Interviewer: The target is holo-[acyl-carrier-protein] synthase from Veillonellaceae: MRCGIDIVQISRIEDMSMNHEKSLSRFFTEREIMYCRQRVRGQYASLAGIFAAKEAFFKALGTGFRKGKWTEVEIDHTDMGAPFFVFYGYYNQTAMALSGYMPALSISHDGDYAVAQVVWEIS

The starting antibody Fv has these heavy (HC) and light (LC) chains: VH: QITLKESGPTLVKPTQTLTLTCTFSGFSLSTYGVRVSWIRQPPGKALEWLASIFSDDDKYNNPSLKSRLTVTKDTSKNQVVLTMTNMDPVDTATYYCARGEDRGFYEGAFDVWGQGTLVTVSS VL: DIQMTQSPSSLSTSVGDRVTITCRASQGEDYDIAWYQQKPGKAPKLLIYAVSYLFSGVASRFSGSGSGTDFTFTISSLQPEDVATYFCQQADVDGSTFGQGTKLEIK

This is the structural model for those sequences.
């Protein structure tokens, strides 16, 4: 079992979206951005949750971010709204080498903070 | 307050092996996502990254010099050691150690530097 | 093998002027770029990270921008204490490449 947890200030993500727009595309896929923008009052909270999920994944991985791109770790949602990981490129290979199971993911927001937790069974 | 300091010989002869020690305080190399790196600067010239070592003992050497470079750490002493073989007069430079944090927005940047030590390679 | 080319290599301008320094990567795209200030006999200081983020304690007259292979560092109004050499860095966790530097002087 591995785990990772991360807490992100929503206002920091809002600042990125408003004042550092080019950085947004470094960290988020187009699908993630579109998903969050469709949420009325929660777009920055949703982006912060996704950012925290990627950080929590890198912590569960143990090495942190290395080669590859942040957009190779994508958060998608079930029809019921539950978040889950989709991996590409280097991080798909890295995750598959470490475990045959997908990491479990939970995201929550309150106030100016989003938190994400990853729990990962290693096979 | 985070500090780093380079120590070692200031004069070496051609073909000798250079050994430099970076001693740091205010952080631990056992902390997730932290790295210590060596960068050199010949007088009046550009900075050149040499090597990095991470908290998980992952290591990277500049490909143009990799056979000459060895980097090691002693986490209990807060030290990182660079060994560079077969020194040549063109290797005359100021050698710096620097800290980086491999999380979030700080990927790859060096936020705290040592004062540097000039190493002259001459007969 | 990535090269970072800065321009100009040197620049002489007046207090209060806007200063622009560019940095170009030889290949690739979407690089993470940092900018450093170095005064004679001193270690570099981080000014800008992640292309456009101001490092803690750095004056707001400094800024960065760019994308793809082309990046720009700007001083909105040059001050006497800004006389230094400036370096860009392609910042990567498994390697790093610096530009050759831009020497900034006051007329």
């Amino acid at each position: 079992m591995r785990c990772g947890i991360d807490i992100v200030q929503i206002s920091r993500i809002e600042d990125m979206s408003m004042n550092h727009e080019k950085s947004l595309s470094r960290f988020f896929t187009e699908r993630e951005i579109m998903y969050c923008r469709q949420r009325v009052r929660g777009q920055y909270a949703s982006l912060a949750g996704i950012f925290a999920a990627k950080e929590a994944f890198f912590k569960a991985l143990g090495t942190g971010f290395r080669k590859g791109k942040w957009t190779e770790v994508e958060i998608d949602h079930t029809d019921m709204g539950a978040p889950f990981f989709v991996f590409y490129g280097y991080y798909n290979q890295t995750a598959m080498a470490l475990s045959g199971y997908m990491p479990a993911l939970s995201i929550s927001h309150d106030g100016d903070y989003a938190v994400a937790q990853v729990v990962w069974e290693i096979s | 307050q985070i500090t780093l300091k380079e120590s070692g010989p200031t004069l070496v002869k051609p073909t000798q092996t250079l050994t430099l020690t970076c001693t740091f305080s205010g952080f631990s190399l056992s902390t997730y996502g932290v790295r210590v790196s060596w960068i050199r600067q010949p007088p009046g010239k550009a900075l050149e990254w040499l090597a990095s070592i991470f908290s998980d003992d992952d290591k990277y050497n500049n490909p143009s010099l990799k056979s000459r470079l060895t980097v090691t750490k002693d986490t209990s002493k807060n030290q990182v050691v660079l060994t560079m073989t077969n020194m040549d007069p063109v290797d005359t430079a100021t050698y710096y150690c620097a800290r980086g944090e491999d999380r979030g927005f700080y990927e790859g940047a060096f936020d705290v530097w040592g004062q540097g030590t000039l190493v002259t390679v001459s007969s | 093998d990535i090269q970072m080319t800065q321009s100009p290599s040197s620049l002489s301008t007046s207090v209060g002027d806007r200063v622009t320094i560019t940095c170009r990567a030889s290949q690739g795209e979407d690089y993470d770029i940092a900018w450093y200030q170095q005064k004679p006999g001193k270690a570099p200081k981080l000014l800008i990270y992640a292309v456009s983020y101001l490092f803690s304690g750095v004056a707001s007259r400094f800024s960065g921008s760019g994308s793809g292979t082309d990046f720009t560092f700007t001083i909105s109004s040059l001050q006497p204490e800004d006389v230094a050499t400036y370096f860009c860095q392609q910042a990567d966790v498994d390697g790093s490449t610096f530009g050759q530097g831009t020497k900034l002087e006051i007329k």

Every structure and binding change here is a computed prediction, not a measurement.

Numbering each chain sequentially, what does LC Y to L at position 53 do?

Designer: Computed binding goes down sharply. LC Y53 rests against target H20, and with leucine there is no reliable pose. A branched side chain may be a poor substitute for the flat phenol ring. The start remains our reference, the best design so far.

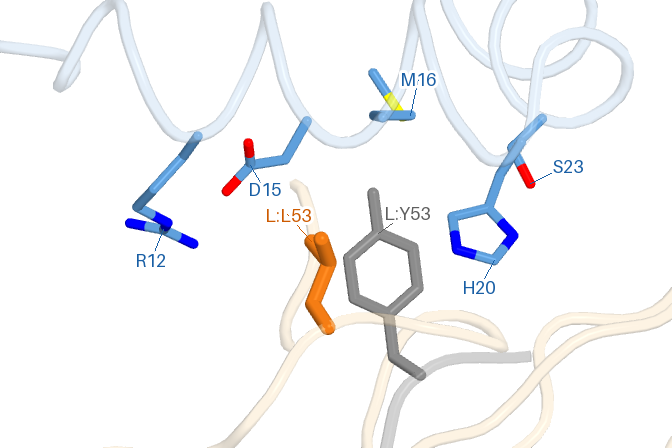
LC Y to L at position 53, with the old side chain gray, the new one orange, and target residues including R12 and H20 blue. These views use one predicted model apiece and draw its polar contacts as dashes; the description keeps to bonds found in a majority of the models.

Interviewer: What about HC Y to D at position 60 with LC S to W at position 96?

Designer: The variant ranks about level, so the reference stays. HC Y60 only grazes target R66 and K67, and the aspartate makes no lasting contact. Neither residue at LC 96 engages the target consistently. LC V93 loses its packing against target F65 and R66, with no evident net cost.

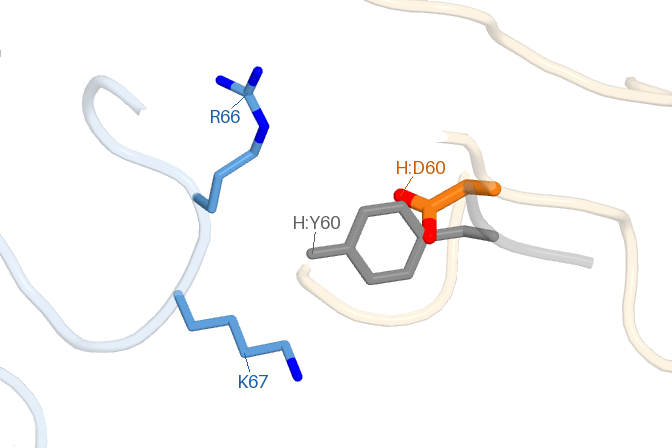
HC Y to D at position 60, with target R66 and K67.

Interviewer: And LC V to E at position 93?

Designer: The calculation strongly disfavors it. Valine lies against target F65 and R66, while the glutamate variant cannot be placed with confidence. Since the previous variant loses that packing harmlessly, I suspect the trouble is the new charge beside an aromatic ring.

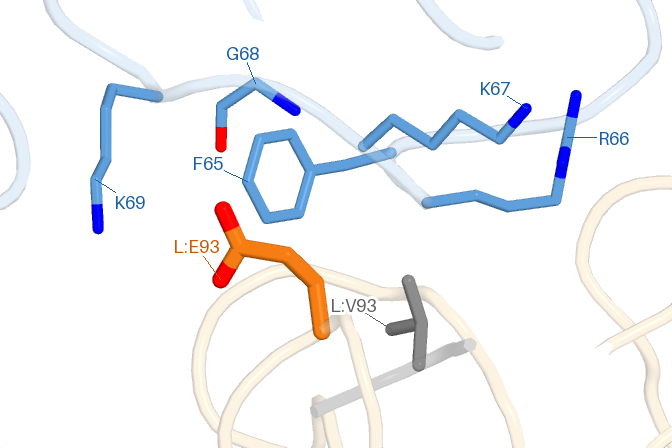
LC V to E at position 93, with target F65, R66 and K67.

Interviewer: How does LC E to W at position 29 fare?

Designer: It ranks worse. The glutamate just brushes target K69, and tryptophan leaves the pose uncertain. So faint a contact explains little, though lost charge attraction or added bulk could matter.

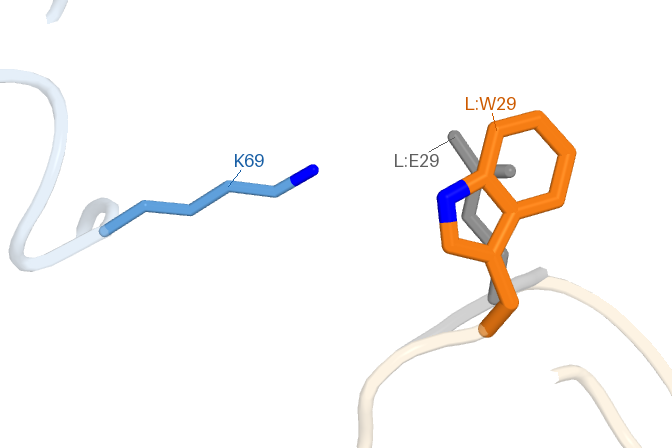
LC E to W at position 29, with target K69.

Interviewer: Suppose HC F to Y at position 54 comes with LC Y to F at position 53?

Designer: Computed binding falls steeply. In the reference, HC F54 meets target R66 and LC Y53 meets target H20. One ring gains a hydroxyl, the other loses one, and no dependable pose results. Either replacement, or both, could be responsible.

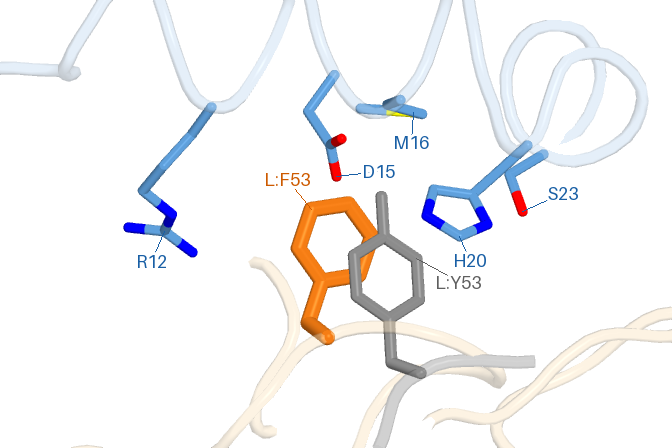
LC Y to F at position 53, with target R12, M16 and H20.

Interviewer: What happens with LC S to F at position 52?

Designer: Computed binding goes up, and this variant becomes the reference. Serine's hydrogen bond to target H20 gives way to a ring covering both H20 and M16, which plausibly suits their flat and nonpolar surfaces. The neighbors adjust too. LC Y53 leaves target H20 to lie against R12 and hydrogen-bond to its backbone, and LC Y49 gains a hydrogen bond to the same arginine.

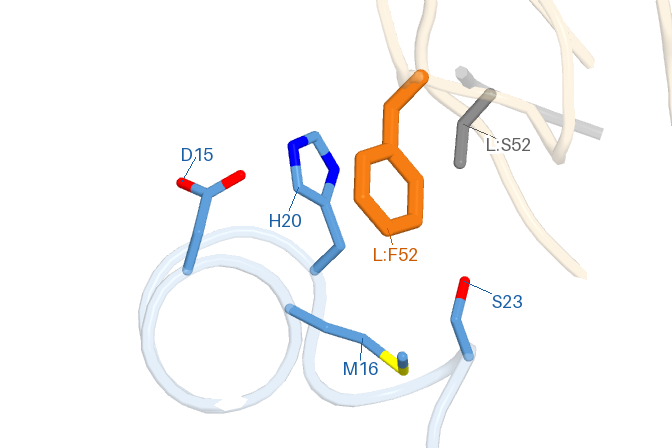
LC S to F at position 52, with target M16 and H20.

Interviewer: And HC Y to V at position 32?

Designer: That ranks far below the reference. The tyrosine sits against target K59 and G64, whereas valine yields no trustworthy pose. It is probably too short to span that stretch of helix and loop.

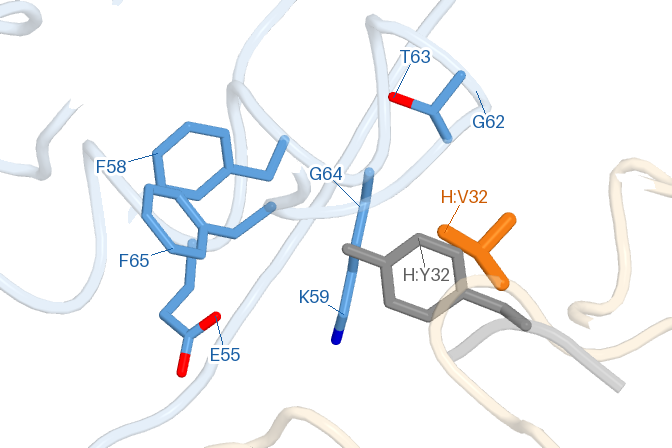
HC Y to V at position 32, with target K59, G62 and G64.

Interviewer: What of HC R to K at position 103 plus LC Y to I at position 31?

Designer: The pair is favored by the calculation, and both enter the reference. At HC 103, arginine and lysine alike only skim target E55, and neither residue at LC 31 holds a steady contact. A salt bridge appears between LC D30 and target K69, so the benefit may be indirect. Neither replacement can take the credit alone.

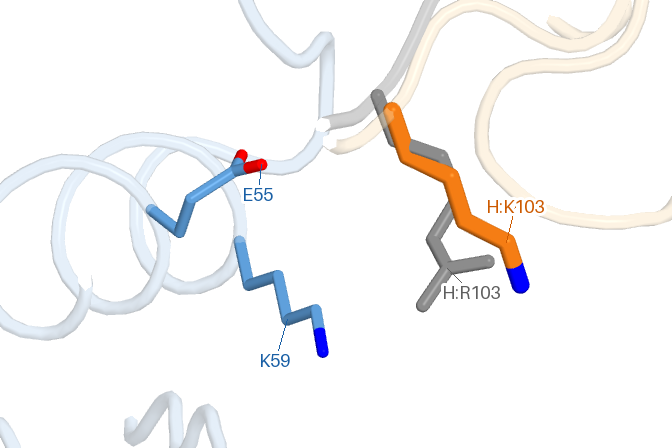
HC R to K at position 103, with target E55 and K59.

Interviewer: How about HC F to N at position 54?

Designer: It is heavily disfavored. Phenylalanine packs against target R66, and with asparagine the complex has no convincing arrangement. An aromatic face can suit arginine's flat charged group, and a small amide presumably offers too little surface. The earlier pair containing tyrosine here also ranks far worse, so a ring may not be sufficient.

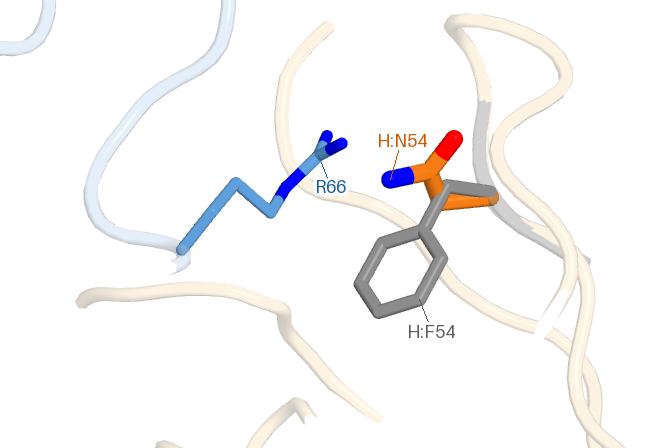
HC F to N at position 54, laid onto the earlier design's pose, with target R66.

Interviewer: What does HC Y to E at position 32 give?

Designer: A large drop in computed binding. Tyrosine now covers target K59, G62 and G64, while glutamate keeps only G62 and forms no salt bridge with the lysine. Together with the valine result, that suggests this position needs broad packing.

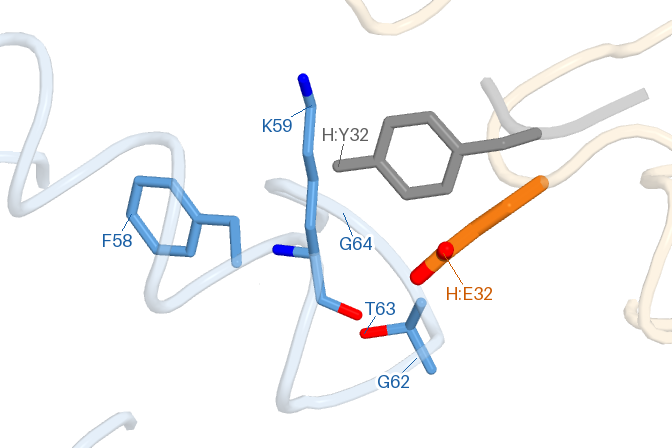
HC Y to E at position 32, with target K59, G62 and G64.

Interviewer: And LC D to Y at position 32 alongside LC Y to N at position 49?

Designer: The variant ranks much worse. In the reference, LC D32 packs and forms a salt bridge with target R26, and LC Y49 hydrogen-bonds to target R12. Afterward, no pose is reliable. Tyrosine lacks aspartate's charge and asparagine lacks tyrosine's reach, but their effects cannot be separated.

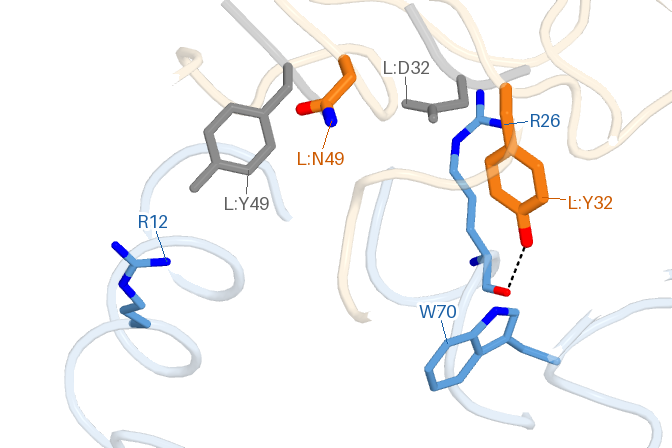
LC D to Y at position 32 and LC Y to N at position 49, with target R12, R26 and W70.

Interviewer: What comes of HC G to E at position 104?

Designer: Computed binding rises greatly, making this the reference. The backbone hydrogen bond to target E55 persists. Elsewhere, HC F105 gains packing against target R12 and LC I31 gains a backbone hydrogen bond to target R26, while HC E107 loses its hydrogen bond to target W70. The glutamate adds no contact of its own, so the size of the gain is not well explained. Replacing flexible glycine might steady the loop.

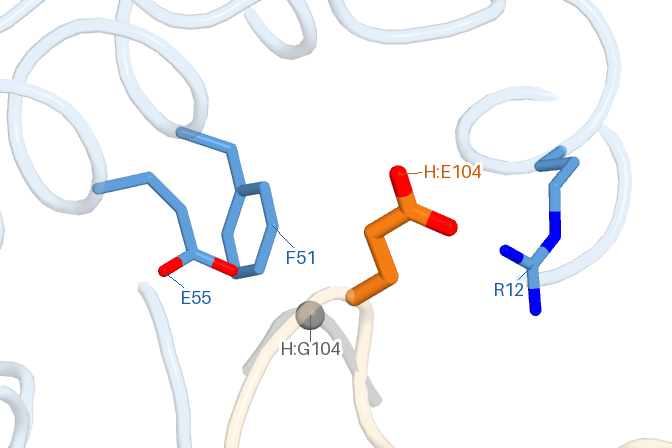
HC G to E at position 104, with target R12, F51 and E55.

Interviewer: How does HC F to P at position 105 compare?

Designer: It ranks far worse. Phenylalanine nestles among target R12, I13, M16, F27 and F51, a largely hydrophobic patch formed by helices. The proline variant has no credible pose, perhaps because proline both removes the aromatic ring and restricts the backbone.

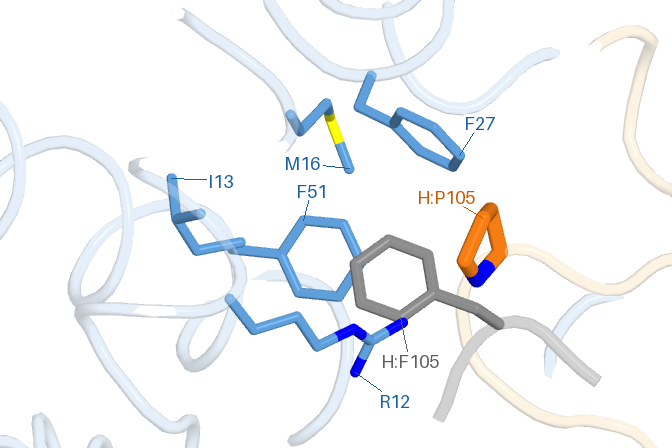
HC F to P at position 105, with target R12, I13, M16, F27 and F51.

Interviewer: And HC F to W at position 105?

Designer: Computed binding goes down a long way, and the reference stands. Tryptophan keeps target I13, M16 and F51 but loses R12 and F27. The backbone hydrogen bonds from HC E104 to target E55 and from LC I31 to target R26 also disappear. The larger ring seems to fit poorly and unsettle its surroundings.

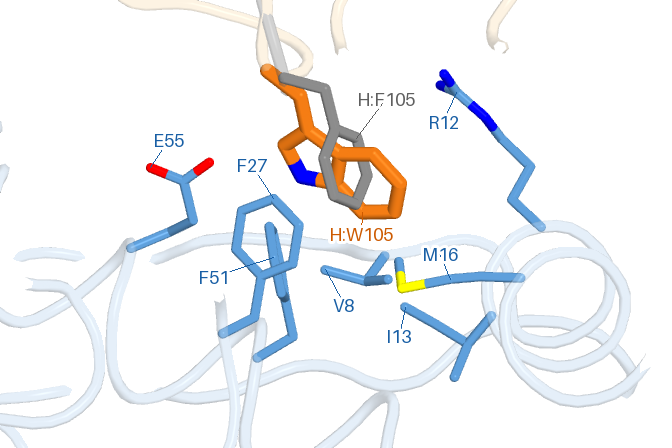
HC F to W at position 105, with target R12, I13, M16, F27, F51 and E55.

Interviewer: Which design ranks best overall?

Designer: The one combining LC S to F at position 52, LC Y to I at position 31, HC R to K at position 103 and HC G to E at position 104. Its computed binding is far above the start's, and its predicted interface is confident.

Its sequences are: VH: QITLKESGPTLVKPTQTLTLTCTFSGFSLSTYGVRVSWIRQPPGKALEWLASIFSDDDKYNNPSLKSRLTVTKDTSKNQVVLTMTNMDPVDTATYYCARGEDKEFYEGAFDVWGQGTLVTVSS VL: DIQMTQSPSSLSTSVGDRVTITCRASQGEDIDIAWYQQKPGKAPKLLIYAVFYLFSGVASRFSGSGSGTDFTFTISSLQPEDVATYFCQQADVDGSTFGQGTKLEIK

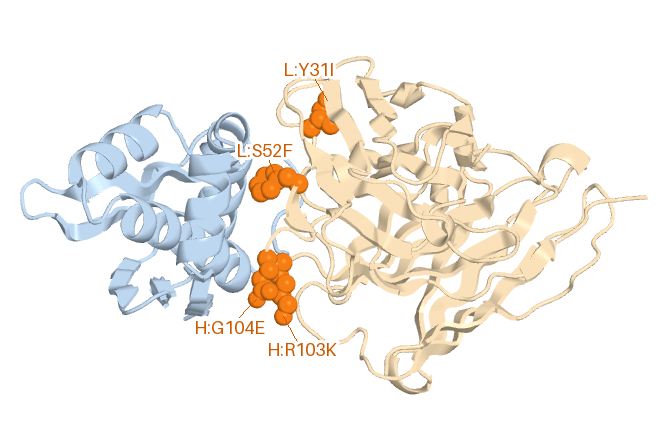
The whole final complex, with the target pale blue, the binder pale orange and side chains that differ from the start as orange spheres.

Interviewer: What does this target want from a binder?

Designer: The predictions favor well-fitted aromatic rings: HC F105 in the patch around target I13, M16, F27 and F51; HC Y32 across target F58, K59, G62 and G64; HC F54 against target R66; and LC F52 over target M16 and H20. LC Y49 and Y53 add hydrogen bonds to target R12.

The modelled interface also matches acidic side chains to basic ones: HC D56 and D58 to target R66, LC D32 to target R26, and LC E29 to target K69, though no variant isolates those aspartates. Glutamate is favored over glycine at HC 104, and HC K103 and LC I31 are favored as a pair.

Acids do not suit every position near a positive charge, however. The predictions argue against glutamate at HC 32 or LC 93, tryptophan at LC 29, smaller nonaromatic side chains at HC 32, HC 54 or LC 53, and either proline or tryptophan in place of HC F105.